# Reading the interface of a minibinder against a BrnT toxin

The target was a bacterial toxin of the BrnT family, and the sequence used may represent a single domain of it.

Target sequence: MITYDETKRLANLQNHQIDFVGCEAIFDGFTLTREDRRTAYGELRFQTLGVWNGVVVFIVHTPRGDDDHIISIRKAEKHEERIYWQARNR

Starting binder, 92 residues: QSVLYFEAEVEEDGETKEVSVELTEELEEELKEELGVESLDDLEVKVLDVDKDDAIVKIKPKDNDDESKNLYALMIVDLEKKTADFQVYRAN

A model of the two together, with the target as the first chain:
Amino acid sequence: MITYDETKRLANLQNHQIDFVGCEAIFDGFTLTREDRRTAYGELRFQTLGVWNGVVVFIVHTPRGDDDHIISIRKAEKHEERIYWQARNR
Amino acid sequence: QSVLYFEAEVEEDGETKEVSVELTEELEEELKEELGVESLDDLEVKVLDVDKDDAIVKIKPKDNDDESKNLYALMIVDLEKKTADFQVYRAN
Repeated sequence: MITYDETKRLANLQNHQIDFVGCEAIFDGFTLTREDRRTAYGELRFQTLGVWNGVVVFIVHTPRGDDDHIISIRKAEKHEERIYWQARNR
Repeated sequence: QSVLYFEAEVEEDGETKEVSVELTEELEEELKEELGVESLDDLEVKVLDVDKDDAIVKIKPKDNDDESKNLYALMIVDLEKKTADFQVYRAN
């Protein structure tokens, strides 16, 4: 299940022109996920590459029990897109 | 001497050629730690893409008996500068 803060949803829409609503579809397809190592201690955050509406996106999220809490979504950079498609097609 | 060997298909005529990348001590240790191996010999390398400037390679432990976890490193190798960096991913 996907959750999010409404304030962060609106900020993400303003800053990146991407709404969180409907983003659960990303996790139904192929994804690449890594742990965000910038957080030295005590915080568990993940960074995921996936496809949404034909666009490769980069998602920051954190687990909340059985739910995934969305922190931000942006378009993937060129090198991230290449990584995603190469991993998915191989 | 920490060298990672892999084979890359050369666009020129589709021939497979062996390519090597020197790893710094720090990068080698991080790779082994993240993938849970004690030696580079315990790793399997597969080339995912090669272009004129770089290669993307997938690195995983040879004794991976749980494909559902799909834990591996994706390394970008700059073929001109002979530099590399990687990130560990879980694919789903």

The site on the target had a strand region, T31 to R34, flanked by the loop residues F30 and R37, and a helical face presenting R82, I83 and Q86, with R90 just beyond. The binder's sixth strand ran along the target strand, while its third, fourth and fifth strands met the helix. All structures and binding outcomes described here were computed, and none was measured. Each trial modified the best design so far, initially the starting binder.

## The helical face and the paired strands

Trial 1 combined D49N and Y89F. Binder D49, in strand 3, formed a salt bridge with target R82 and rested against Q86, while binder Y89, in strand 6, lay on target L32 and R34. The variant was predicted to engage the target less tightly than the starting binder. It could not be placed reliably, leaving its contacts unknown. Losing either the negative charge or the hydroxyl could have been responsible.

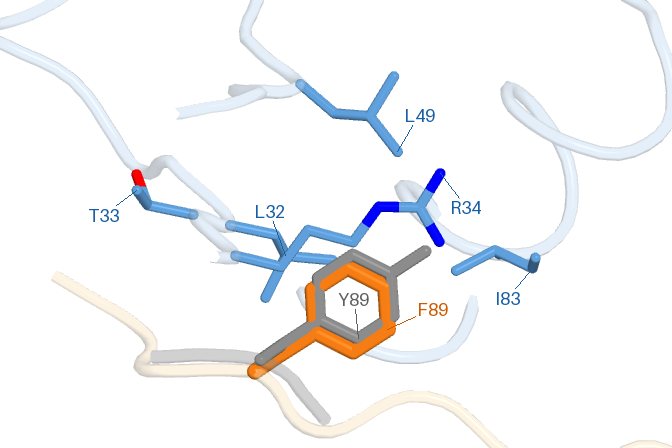
Y89F near target L32, T33, R34, L49 and I83, with the old side chain gray, the new one orange and target residues blue. Dashes in these pictures mark polar contacts in a single prediction; the text follows the consensus of the predictions, so the two can differ.

Trial 2 made R90P in strand 6, where binder R90 shared a backbone hydrogen bond with target T33. With this substitution, predicted affinity decreased sharply, and no dependable binding arrangement emerged. Proline lacks an amide hydrogen and restricts the backbone, so it probably disrupted the strand pairing.

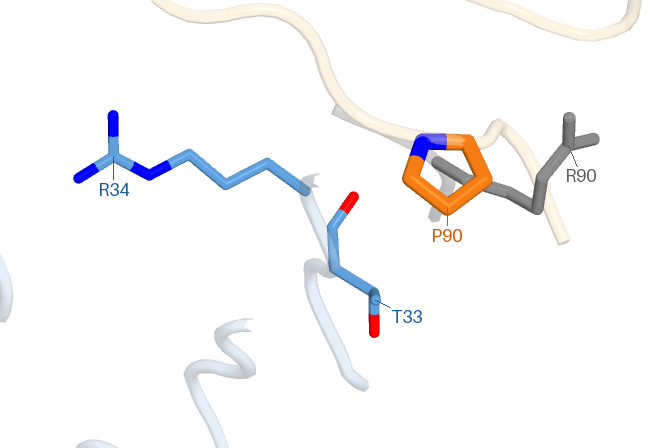
R90P, laid onto the earlier design's pose, beside target T33 and R34.

Trial 3 paired K46Y with D54H. Binder K46, in strand 3, only grazed target R90, whereas binder D54, in strand 4, formed a salt bridge with target R82. The complex was predicted to bind less tightly than that of the best design so far. Its geometry was uncertain. Removing the acid is a plausible cause, although the tyrosine may have contributed.

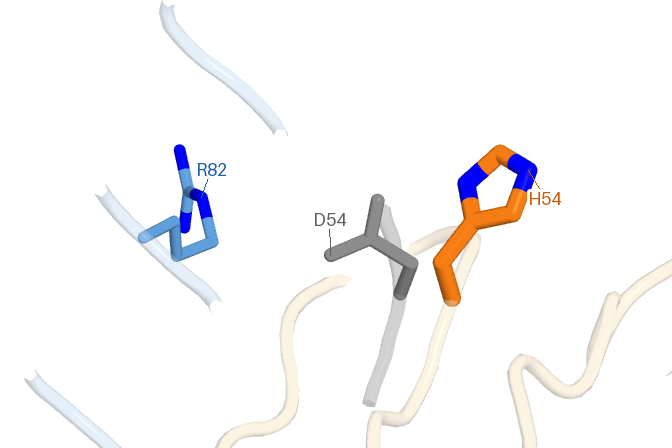
D54H beside target R82.

Trial 4 made D49E, lengthening the acid that met target R82 and Q86, and N92Q, at the end of strand 6, where the binder's backbone hydrogen-bonded to that of target T31. Under these substitutions, modelled affinity moved downward, and the new contacts could not be established. Each preserved a functional group while adding a methylene, suggesting that reach mattered at one or both positions.

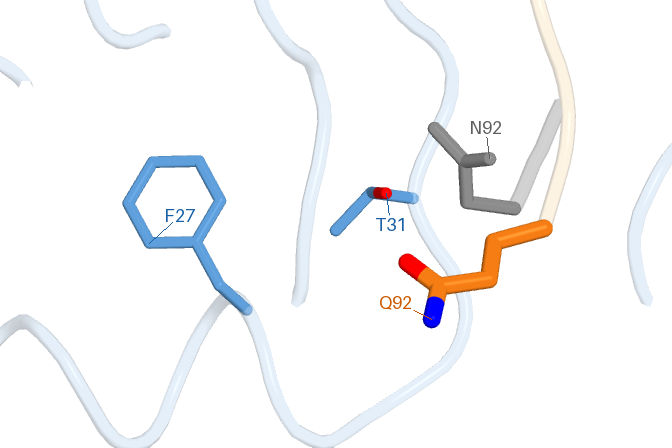
N92Q near target F27 and T31.

Trial 5 changed the same partners of target R82, Q86 and T31 with D49H and N92I. This binder was predicted to engage the target far less tightly than the best design so far, and it had no convincing placement. Histidine removed the negative charge and isoleucine made the terminal side chain hydrophobic, but their effects could not be separated.

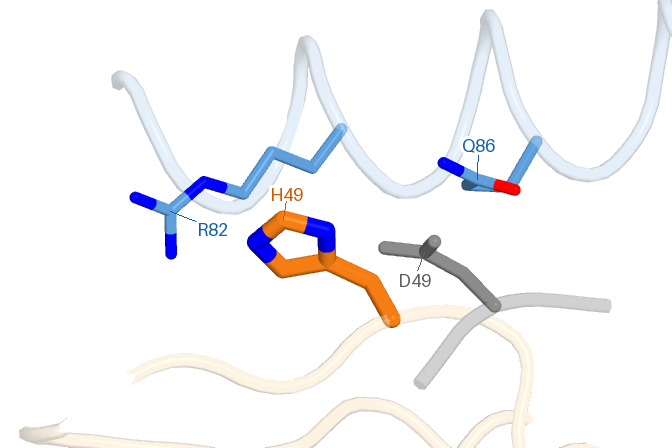
D49H beside target R82 and Q86.

Trial 6 made D49E alone, opposite target R82 and Q86. Expected affinity decreased, and the interface was left unresolved. Because glutamate kept the charge, aspartate's shorter reach probably suited this site. The result also showed that the decline in trial 4 need not have involved N92Q.

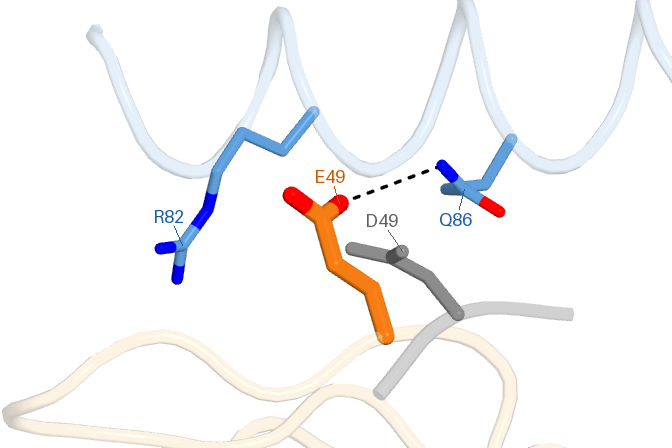
D49E beside target R82 and Q86.

Trial 7 replaced the same salt-bridging aspartate through D49S. The modelled complex bound less tightly than that of the best design so far, without a trustworthy orientation. Serine is small and can hydrogen-bond, but it presumably could not replace a carboxylate's attraction to target R82.

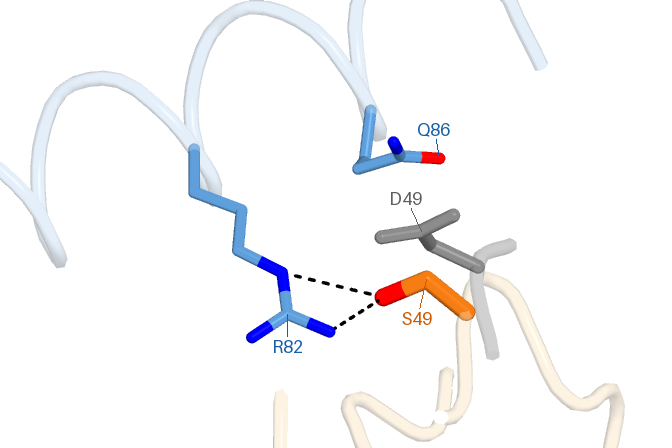
D49S beside target R82 and Q86.

Trial 8 introduced A91W in strand 6, where the alanine sat against target F30. Under A91W, computed affinity moved downward, and no reliable contacts could be read. Aromatic rings often pack well together, but there may have been too little room for tryptophan beside the paired strands.

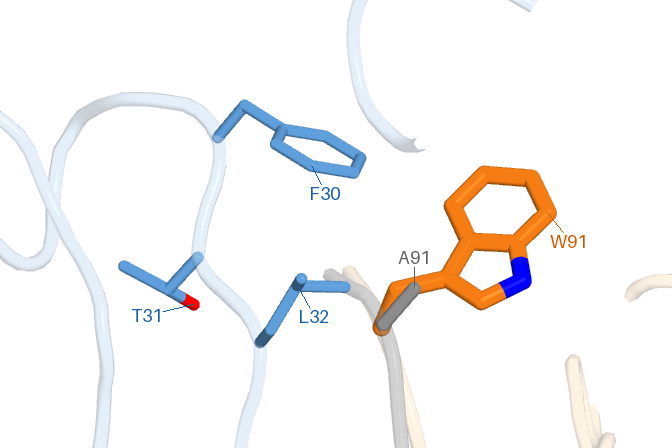
A91W near target F30, T31 and L32.

Trial 9 combined D49T, at the contact with target R82 and Q86, and V88D, at a strand 6 valine that only brushed target T33 and R34. The variant was predicted to hold the target less tightly than the best design so far, and its position was uncertain. Threonine could not keep the salt bridge, and aspartate favors strands less than valine does, so either might explain the decline.

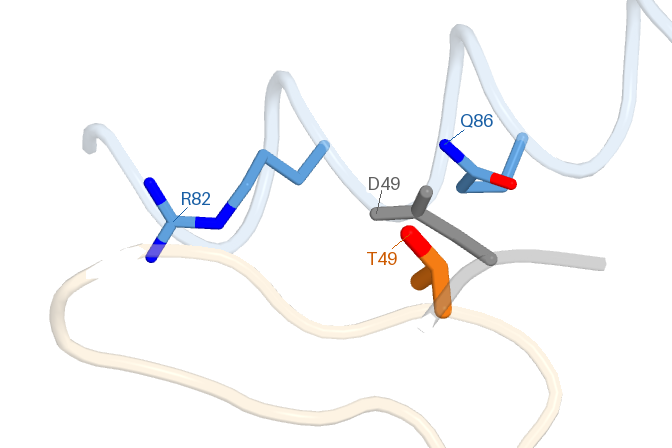
D49T beside target R82 and Q86.

Trial 10 made Y89S, replacing the ring that covered target L32 and R34. Affinity was predicted to decrease, and the binder found no well-defined seat. Serine was probably too small to supply the ring's packing against the leucine and the arginine's hydrocarbon stem.

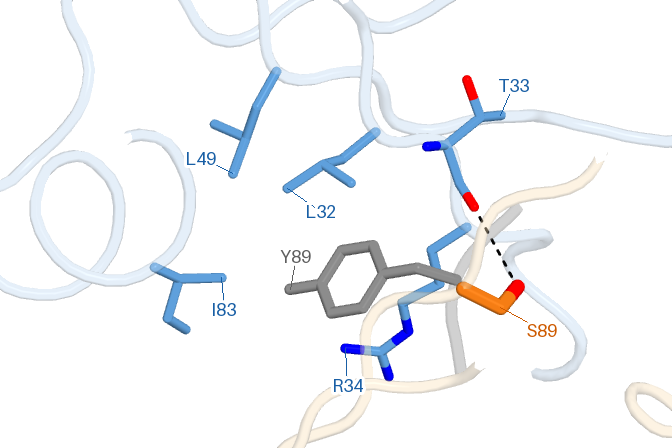
Y89S near target L32, T33, R34, L49 and I83.

## In and around the contact surface

Trial 11 made S2G in strand 1, where the serine had no consistent contact with the target. The complex was predicted to bind more tightly than that of the best design so far, and S2G was carried forward. The glycine also lacked a steady partner, but binder I56 gained packing against target Q86. The benefit may therefore have come from an indirect adjustment of fit.

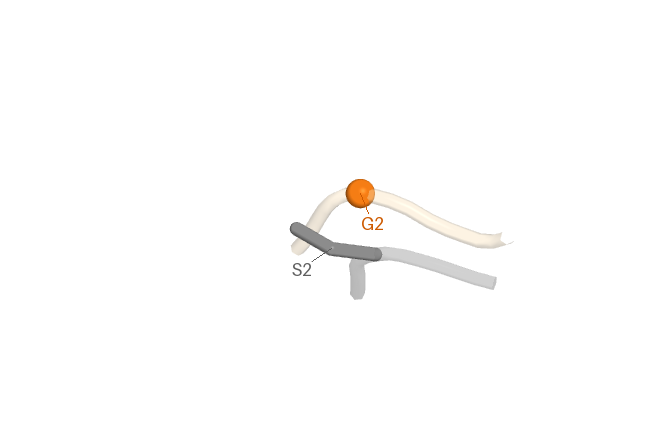
S2G, with no target residue close enough to draw.

Trial 12 added N64S and S68N, at binder loop positions with no lasting target contacts. Under this pair, predicted affinity moved upward, and both joined S2G in the best design so far. Neither new residue touched the target consistently, so the contacts did not explain the gain, and neither substitution could be credited alone.

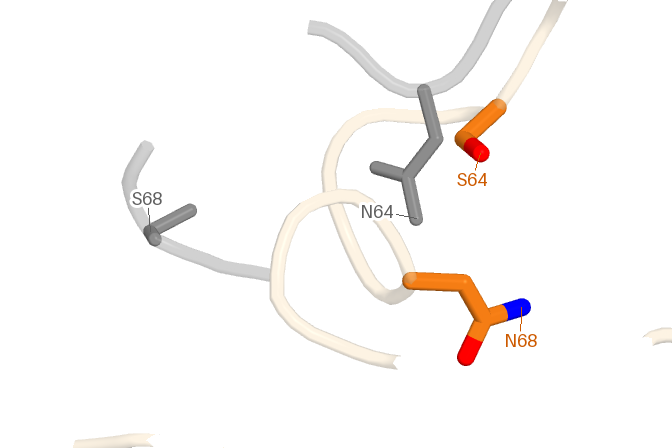
N64S and S68N, with no target residue close enough to draw.

Trial 13 applied R90P to this updated binder, again at the backbone hydrogen bond with target T33. The variant was predicted to engage the target far less tightly than the best design so far. As in trial 2, no credible arrangement emerged, reinforcing the inference that proline interfered with strand pairing.

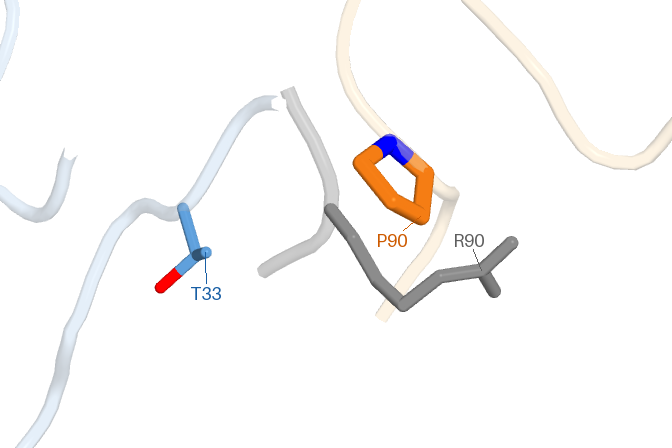
R90P beside target T33.

Trial 14 combined D54E and I56K in strand 4. Binder D54 formed a salt bridge with target R82, and binder I56 nestled against target R82, I83 and Q86. With these substitutions, expected affinity decreased steeply, and the contacts could not be assigned. Lysine would put a positive charge into a packed site beside an arginine, a likely penalty, although the longer acid may also have hurt.

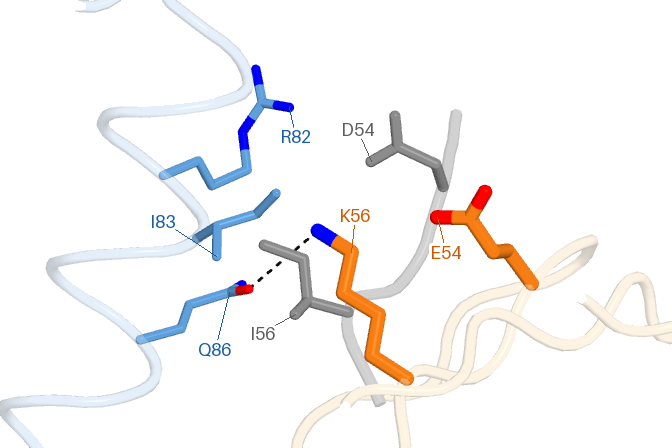
I56K and D54E near target R82, I83 and Q86.

Trial 15 made V3A in strand 1, where the valine had no regular target partner. The complex was predicted to bind about as tightly as that of the best design so far, and V3A was not kept. The alanine likewise made no steady contact. A close approach between the like charges of binder K46 and target R90 disappeared, apparently without net benefit.

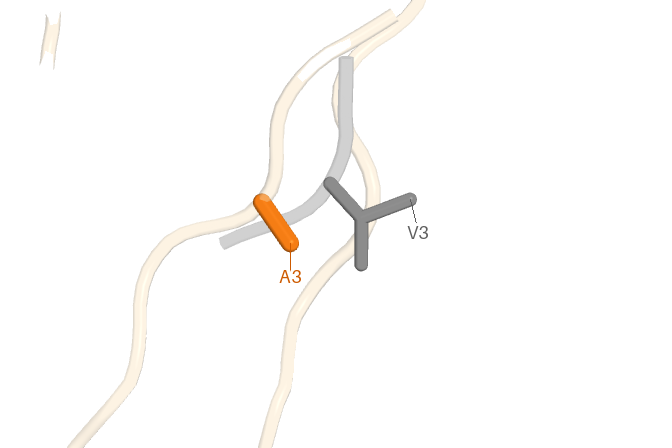
V3A, with no target residue close enough to draw.

Trial 16 introduced A91K at the alanine resting on target F30. Under A91K, modelled affinity moved far downward, and the binder could not be confidently positioned. Together with A91W, this suggested that the site preferred a small side chain, with charge beside the phenyl ring perhaps adding a further cost.

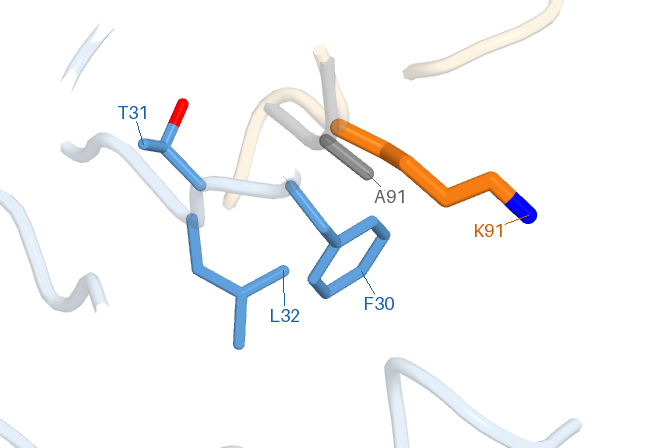
A91K near target F30, T31 and L32.

Trial 17 made A84G, at a strand 6 position without persistent target contact. The binder bearing A84G was predicted to engage the target more tightly than the best design so far, and the substitution was kept. The glycine had no steady partner, but binder E34 regained a salt bridge with target R37 seen in the starting complex, and binder K46 no longer sat close to target R90. That repulsion had also vanished in trial 15 without a gain, so the salt bridge may be the better explanation.

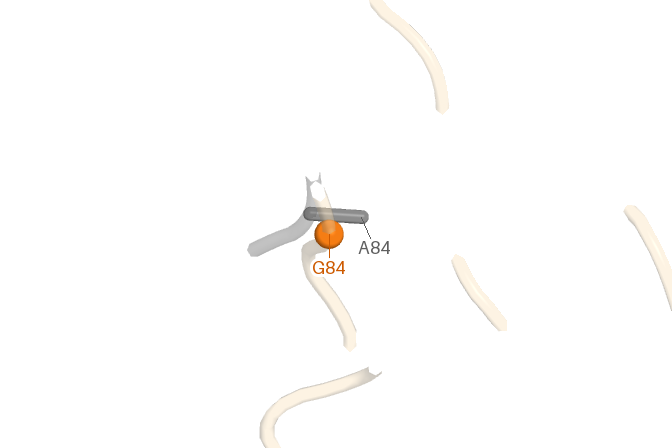
A84G, with no target residue close enough to draw.

## The interface as a whole

The overall best design carried S2G, N64S, S68N and A84G. It was predicted to bind far more tightly than the starting binder, with a confidently modelled interface, although none of these residues steadily touched the target.

Final sequence: QGVLYFEAEVEEDGETKEVSVELTEELEEELKEELGVESLDDLEVKVLDVDKDDAIVKIKPKDSDDENKNLYALMIVDLEKKTGDFQVYRAN

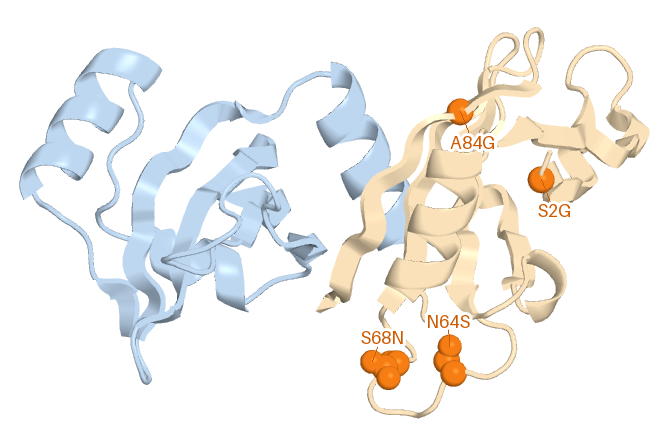
The final complex, with the target pale blue, the binder pale orange and side chains that differ from the start as orange spheres.

Against the target helix, the predictions favor aspartates at binder positions 49 and 54 to pair with target R82, with the clearest evidence at 49. Hydrophobic binder residues accompany them: I56, L74 and I76 against target I83, and L48 against target Q86 and R90.

Along the target strand, they favor a backbone at binder positions 90 and 92 that can pair with target T33 and T31, tyrosine at 89 over target L32 to R34, and a small alanine at 91 against target F30. Binder Y72 on target L32, binder Q87 on target R34 and binder E34 on target R37 supported the modelled interface but were never varied.

The predictions argue against proline at binder position 90, bulky or positively charged residues at 91, removing the ring at 89, and lengthening or neutralizing the acid at 49. Lysine at 56 is also suspect, though it was never tested alone. Overall, they favor preserving these contacts and exploring modest substitutions outside the contact surface.